Side-chain recognition between a minibinder and an archaeal ribonuclease P

The target was a protein chain, or possibly one domain, of ribonuclease P from a Candidatus Diapherotrites archaeon. The site was a helical surface on which the nonpolar Ile12, Ile19, Leu20, Leu23, Phe27, Leu41 and Ile45, together with Tyr38, lay among basic residues such as Lys15, Arg16, Arg18, Lys22 and Arg44. All structures and binding effects described here came from computation rather than experiment.

Target sequence: MNGGRKDLVQGIAEKRIRILFKLAEEFSSKNAERSRQYIELALRIASRNKAKMPKELKAKYCKKCKSFLSEKNSSLEKKGELAVLKCKECGFERKMGL

Starting binder: QVSPKELEEALMLLMDMADAPESEYKKMTKKGLKKYSKNKARRMVDMAKQLLLKALKSMGEEDSDEYRRVKKAADIAKRVIANQ

Co-folded model of the target and the binder:
């Protein structure tokens, strides 16, 4: 029962994180500062609720400048079994598993 | 007239309400918006509603319980604000 309540809280946080990433995506070309603010809010929710960032969203923001990342402002280069995600807004690079 | 921080507060309030029993909506609205004028609070809720519903629609969630709860939370919040 206590584990079920904790899982419910984490599931609620994950849904909110996904909503905020959708807002960040929507604003990414219209108002980059607002888009970054939604990413920052999502990260704060994850931290406060001890919820993990969903794996599919880890490639959709820059860990350094908090920009929402898409094919327009990032690159993903395969290097063997890894990929390198590069943020074109600030130059930050991050290695990821394929 | 609605700042980014104020909009974040309204977004969080509506998401909190959508995950809470409807019987809590009046208390949550009053507590979350008590420092704002009626006109400011209504504007905050309207903007947050539009953003959340648009995001949920683009996620394919327009027919979901979450969409219905967000819409109901926002509509009830506006009625609570109007009655203060």

The 84-residue binder engaged the site through helices 1 and 3. On helix 1, Leu11 lay against target Tyr38, while Glu8 formed a salt bridge with target Arg44, and Asp16 and Asp19 with target Arg16. Helix 3 covered target Ile19, Lys22, Leu23 and Phe27. Each variant carried changes to the binder and was compared with the parent, the highest-ranking design up to that point.

1. Met15→Arg with Ser58→Pro ranked far lower, and no reliable complex was predicted. The methionine had rested on target Arg16, and the serine on target Lys22. Arginine would set like charges together, and proline could disrupt helix 3, so either might have been responsible.

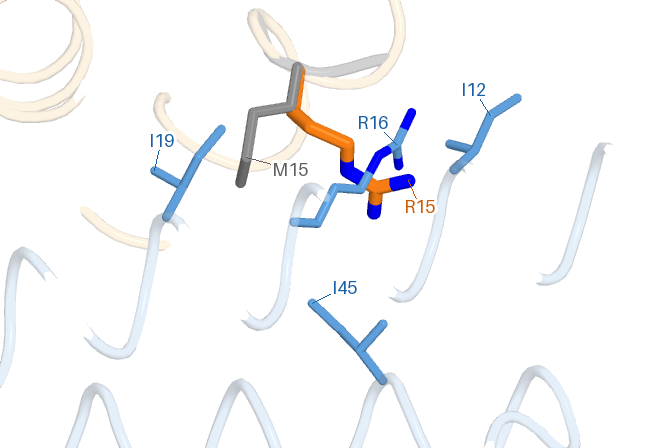
Met15→Arg laid onto the parent's pose near target Ile12, Arg16, Ile19 and Ile45, with the old side chain gray, the new one orange and target residues blue. Only one of the repeated predictions is pictured each time, with dashes for its possible hydrogen bonds; a bond that most other predictions lack is treated as absent in the text.

2. The variant carrying Lys54→Met and Met59→Glu ranked lower. On helix 3, Met54 lay against target Glu26 and Phe27, where lysine had only grazed Glu26, and binder Pro4 gained contact with target Gln37. Glu59 formed a salt bridge with target Lys22 but gave up methionine's packing on Arg18 and Ile19. That loss may have outweighed the gains.

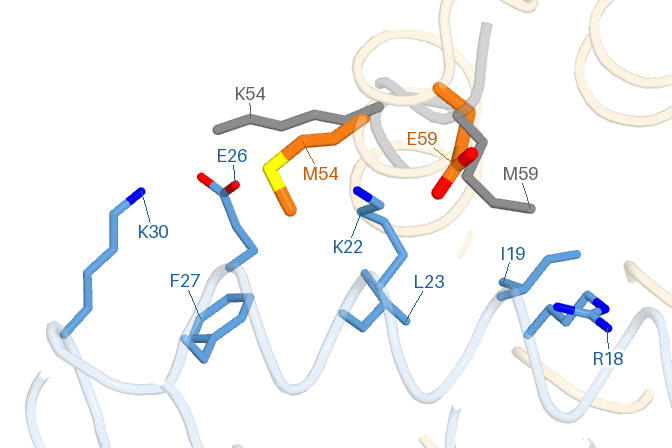
Lys54→Met and Met59→Glu with target Arg18, Ile19, Lys22, Glu26 and Phe27.

3. Combining Lys54→Asn with Met59→Glu gave a far lower rank and no dependable binding mode. Only position 54 differed from the preceding variant, so methionine suited it better than asparagine in this background. Its packing on target Phe27 had perhaps partly offset the loss of Met59.

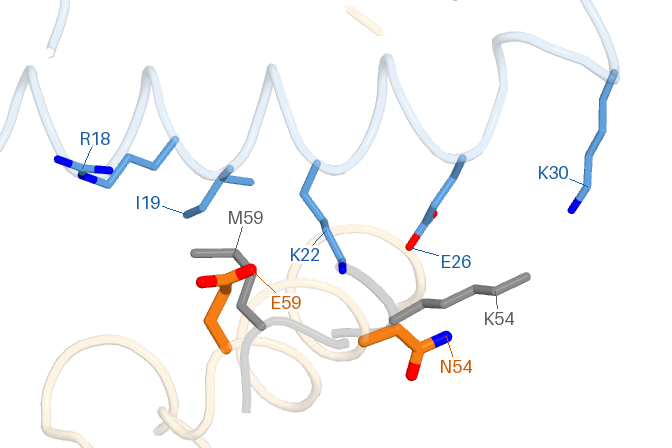
Lys54→Asn and Met59→Glu with target Arg18, Ile19, Lys22 and Glu26.

4. With Leu11→Met and Met59→Ile, the design ranked far lower and could not be placed with confidence. Both changes preserved nonpolar character but altered shape. Methionine might have fitted target Tyr38 less closely than leucine, or the shorter, β-branched isoleucine might have failed to span target Arg18, Ile19 and Lys22.

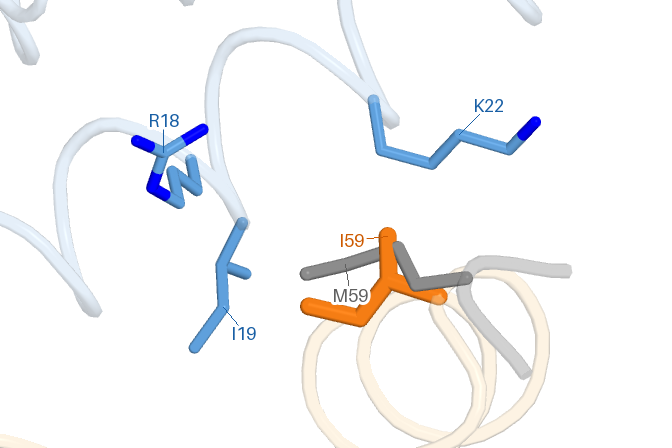
Met59→Ile beside target Arg18, Ile19 and Lys22.

5. Leu11→Met together with Met12→Trp ranked far lower, leaving the complex uncertain. Met12 had lain across target Leu41 and Ile45, where a rigid indole may have been too bulky. The accompanying change opposite target Tyr38 could equally have contributed.

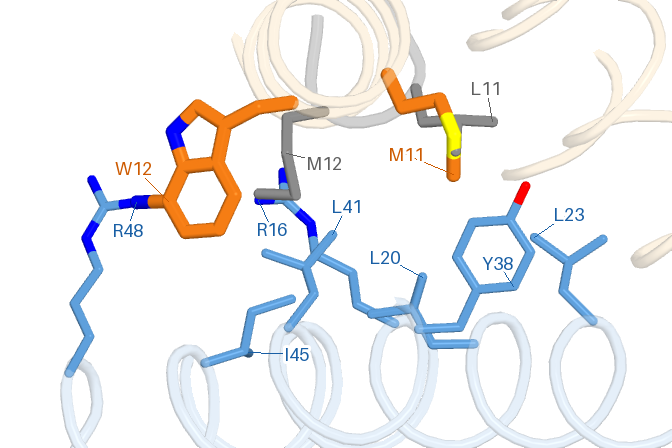
Leu11→Met and Met12→Trp among target Leu20, Tyr38, Leu41 and Ile45.

6. Met15→Gln and Ser58→Val produced a variant that ranked far lower. Gln15 still lay on target Arg16, though without the backbone hydrogen bond, and Val58 still met target Lys22. These small differences hardly explained the size of the fall. A polar amide near the nonpolar patch, or valine's modest helix propensity, may have mattered.

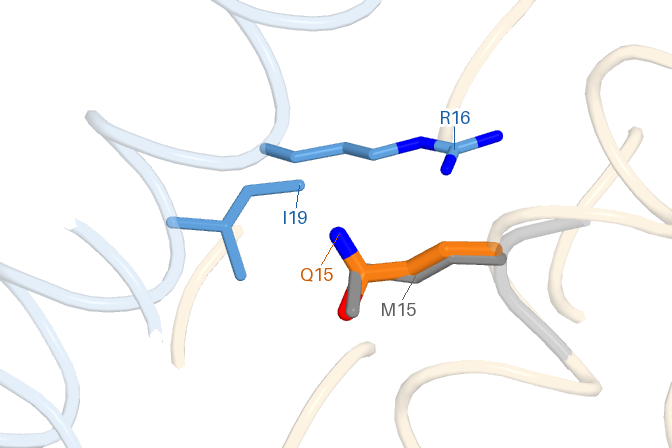
Met15→Gln beside target Arg16 and Ile19.

7. A far lower rank followed Leu56→Asn with Glu66→Asp, and the binder found no convincing position. Leu56 on helix 3 had covered target Ile19, whereas Glu66 on helix 4 had only brushed target Lys15. Placing a polar amide against a hydrocarbon side chain seemed the likelier cost.

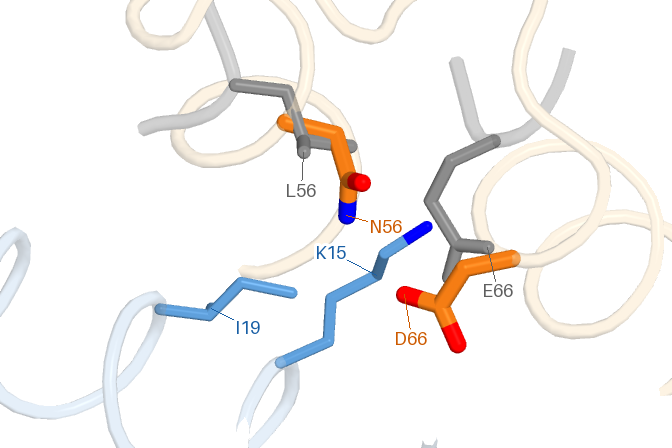
Leu56→Asn and Glu66→Asp with target Lys15 and Ile19.

8. Met15→Glu plus Asp19→Ala ranked far lower. The binder adopted a different pose, in which Glu15 paired with target Arg16. Asp19 had both paired with that arginine and rested on target Ile12, but alanine merely skimmed target Arg5. The new salt bridge was apparently no substitute for the original arrangement.

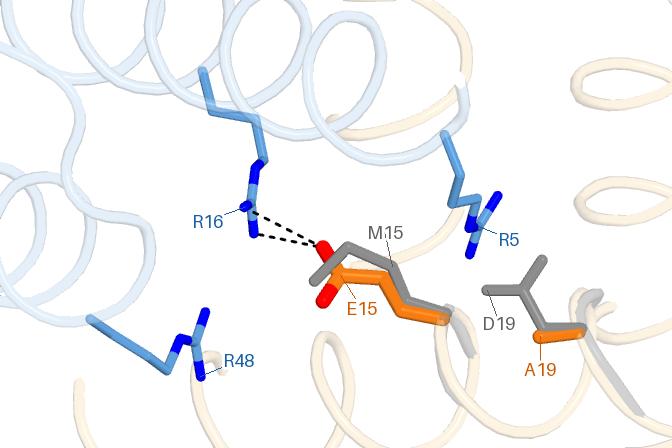
Met15→Glu and Asp19→Ala with target Arg5, Arg16 and Arg48, the old binder laid onto the new pose.

9. The pair Leu56→Ile and Met59→Ala ranked far lower, with no trustworthy model of the complex. Both original residues had contacted target Ile19. Alanine removed most of one side chain and isoleucine moved the branch point of the other, which plausibly left that residue poorly covered.

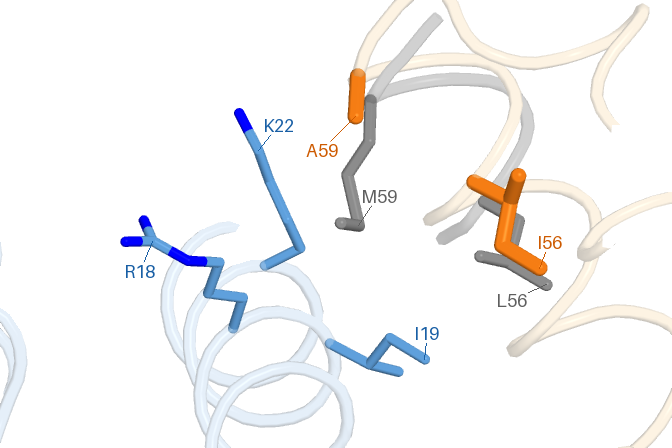
Leu56→Ile and Met59→Ala with target Arg18, Ile19 and Lys22.

10. When Met15→Ile was joined by Ala55→Glu, the variant ranked far lower and its placement was unresolved. Ala55 had fitted against target Lys22 and Leu23. Glutamate could in principle pair with the lysine, but would bring bulk and charge beside the leucine. Isoleucine might also have fitted poorly against target Arg16.

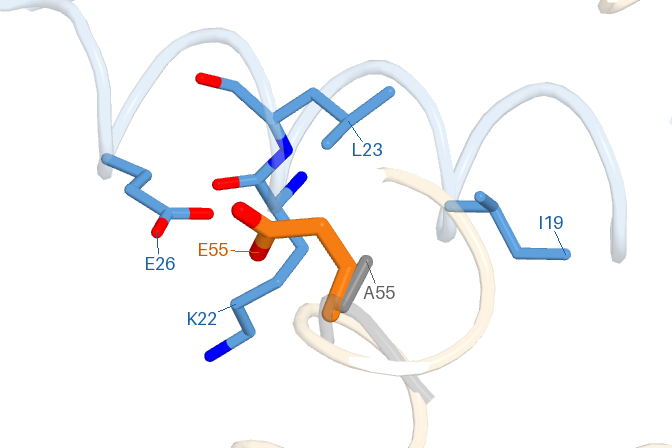
Ala55→Glu laid onto the parent's pose near target Ile19, Lys22, Leu23 and Glu26.

11. Lys54→Ser with Arg69→Asn ranked higher and became the parent. Ser54, like the lysine, only grazed target Glu26, and neither residue at position 69 on helix 4 made lasting contact, so the contacts offered no explanation. Shedding two positive charges may have eased the approach to a basic surface.

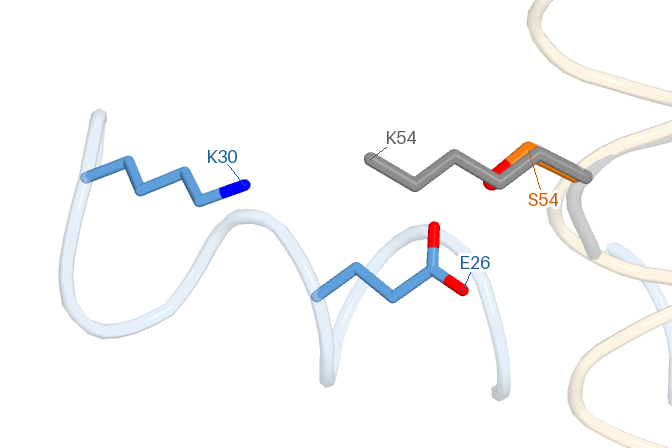
Lys54→Ser near target Glu26 and Lys30.

12. Met15→Phe and Asp63→Lys gave a higher-ranking variant, and both were carried forward. In the parent, methionine had lain only on target Arg16. Phenylalanine kept that contact, made a backbone hydrogen bond with it and reached target Ile19 and Leu20. Binder Pro4 also gained a backbone hydrogen bond with target Gln37. Loop position 63 had no steady contact before or after, so the ring's wider nonpolar coverage was the likelier cause, although it was not tested alone.

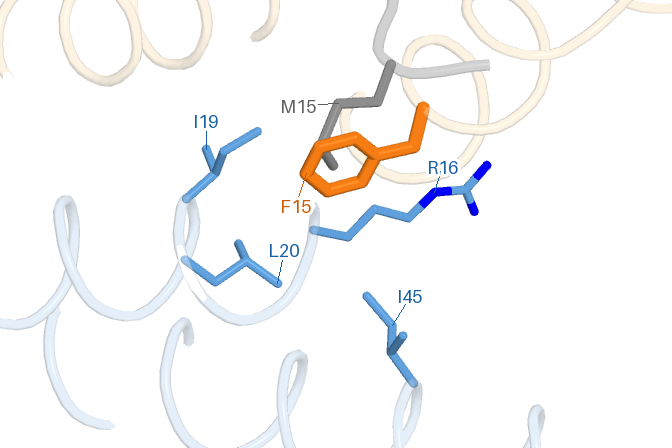
Met15→Phe with target Arg16, Ile19, Leu20 and Ile45.

13. Leu7→Phe combined with Leu11→Ile ranked far lower. Locally, helix 1 gained contacts: Phe7 settled on target Arg34, which leucine had scarcely reached, and Ile11 met target Leu41 as well as Tyr38. Binder Glu61 and Glu66 also formed salt bridges with target Lys15 and Arg16, respectively. However, Phe15 lost target Leu20, Asp16 lost its bridge to target Arg16, and Asp19 left target Ile12. Gains near one end of the helix seemed to have unseated the rest.

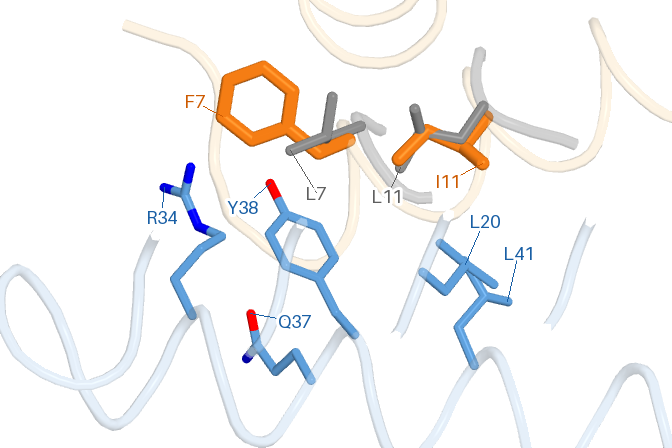
Leu7→Phe and Leu11→Ile with target Arg34, Gln37, Tyr38 and Leu41.

14. The variant with Met12→Trp and Phe15→Asp ranked far lower. In its altered pose, Trp12 lay on target Ile45 and Arg48 instead of Leu41 and Ile45. Asp15 paired with target Arg16 but abandoned Ile19 and Leu20. As in variant 8, an acid here gained a salt bridge in a rearranged complex, probably at the expense of nonpolar packing.

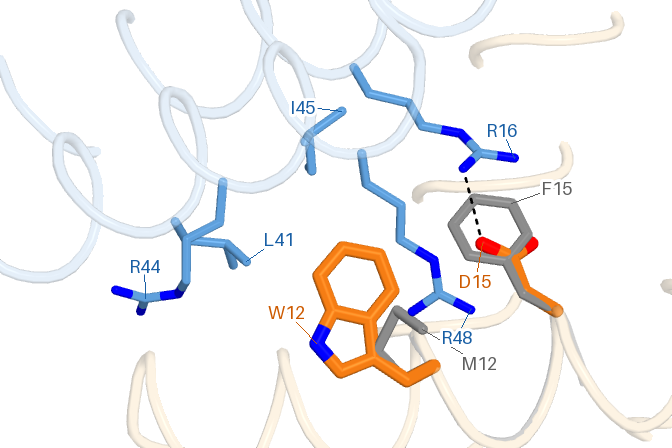
Met12→Trp and Phe15→Asp with target Arg16, Leu41, Ile45 and Arg48, the old binder laid onto the new pose.

15. Ala55→Phe with Leu56→Met ranked far lower, and no credible complex emerged. A ring in place of alanine's methyl group could have held helix 3 away from target Lys22 and Leu23. Leucine's fit on target Ile19 was given up at the same time.

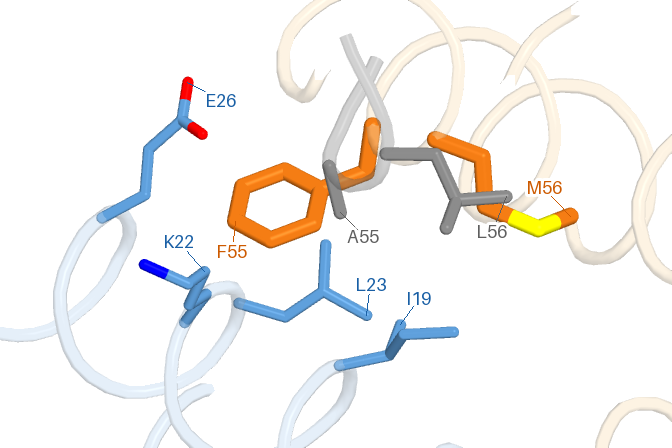
Ala55→Phe and Leu56→Met with target Ile19, Lys22, Leu23 and Glu26.

16. Leu51→Phe and Ala55→Ile together ranked far lower, without a well-defined binding mode. Leu51 had rested on target Leu23 and Phe27, and Ala55, a helical turn away, shared Leu23. Enlarging both probably crowded that residue. Charged, aromatic and branched replacements for Ala55 had now all accompanied steep falls, suggesting a limit on size.

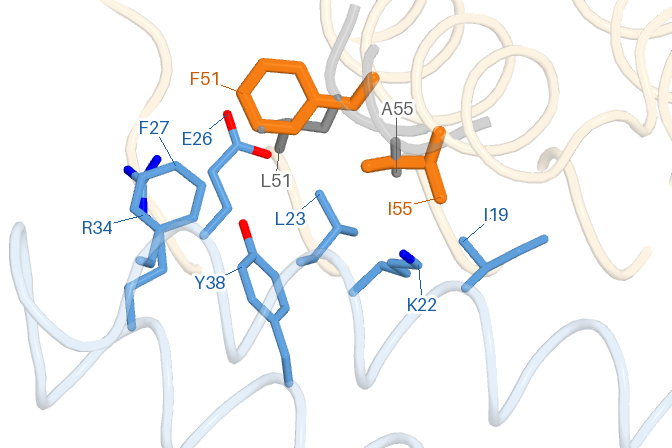
Leu51→Phe and Ala55→Ile with target Lys22, Leu23, Phe27 and Tyr38.

17. Phe15→Met alongside Leu51→Pro ranked far lower. Methionine retained target Arg16 but not Ile19 or Leu20, and binder Pro4 lost its hydrogen bond with target Gln37. Pro51 scarcely reached target Leu23 and lost Phe27. Since earlier parents had tolerated Met15, much of the fall probably came from proline, which also distorts helices.

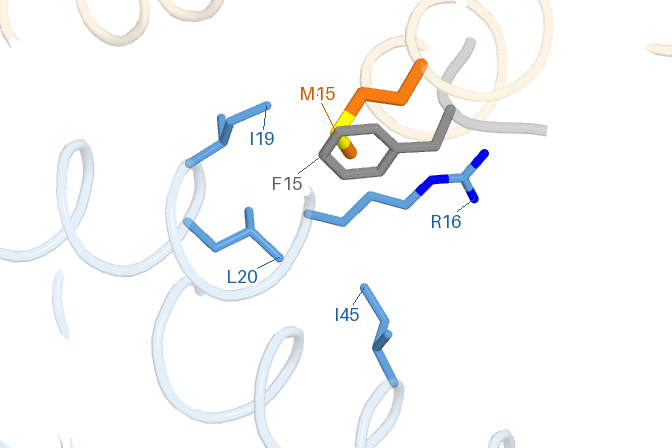
Phe15→Met with target Arg16, Ile19, Leu20 and Ile45.

18. With Lys27→Arg and Glu66→Tyr, the variant ranked higher and replaced the parent. Position 27 on helix 2 made no lasting contact with either side chain. In the parent, Glu66 had lain against target Lys15 and formed a salt bridge with it. Tyrosine kept the packing and extended it to target Ile19. Lys15 lost its bridge to binder Asp19 as well, but gained one to Glu61 in a binder loop. Further cover for Ile19, with the lysine still paired, plausibly explained the gain.

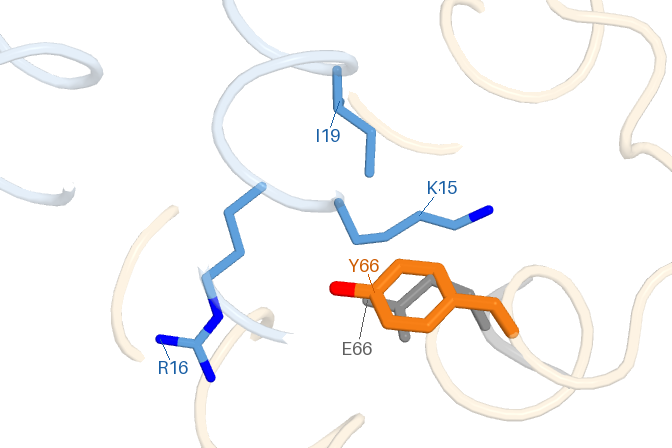
Glu66→Tyr with target Lys15, Arg16 and Ile19.

19. Phe15→Tyr with Leu52→Ala ranked far lower, and the complex could not be modelled reliably. The added hydroxyl may have been unwelcome near target Ile19 and Leu20. Leu52 had made only marginal contact with Ile19, but shortening it might have loosened the binder's own packing.

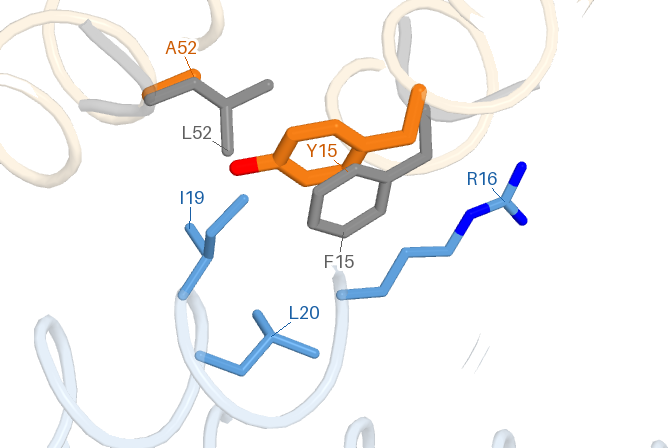
Phe15→Tyr and Leu52→Ala laid onto the parent's pose near target Arg16, Ile19 and Leu20.

The best design was variant 18, which ranked far higher than the starting binder and had a confidently predicted interface. It carried Met15→Phe, Lys27→Arg, Lys54→Ser, Asp63→Lys, Glu66→Tyr and Arg69→Asn.

Final binder: QVSPKELEEALMLLFDMADAPESEYKRMTKKGLKKYSKNKARRMVDMAKQLLLSALKSMGEEKSDYYRNVKKAADIAKRVIANQ

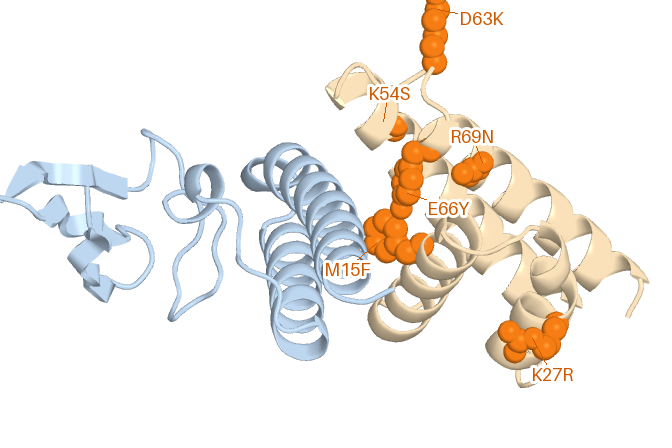
The final complex, with the target pale blue, the binder pale orange and side chains that differ from the start as orange spheres.

The predictions favored closely fitted nonpolar packing bordered by acidic residues, although the changes came in pairs and individual roles remained inferences. Target Ile19 was central, covered by binder Phe15, Leu56, Met59 and Tyr66. The preferred design had a nonpolar ring at position 15, a leucine at 56, a long flexible chain at 59 and an aromatic residue at 66. Beside these, binder Leu51 and the small Ala55 fitted target Leu23, Leu11 met target Tyr38, and Met12 spanned target Leu41 and Ile45.

Around that core, binder Glu8 paired with target Arg44, Asp16 and Asp19 with target Arg16, and Glu61 with target Lys15. Binder Pro4 and Ser58 made hydrogen bonds with target Gln37 and Glu26, respectively.

The predictions disfavored variants that traded packing at position 15 or 59 for a salt bridge, added bulk at 12 or 55, or put proline in helix 3. Even those with conservative exchanges at 11, 56 and 59 ranked far lower. What they favored was extending nonpolar cover around target Ile19 and Leu20 while keeping the fit of both contacting helices intact.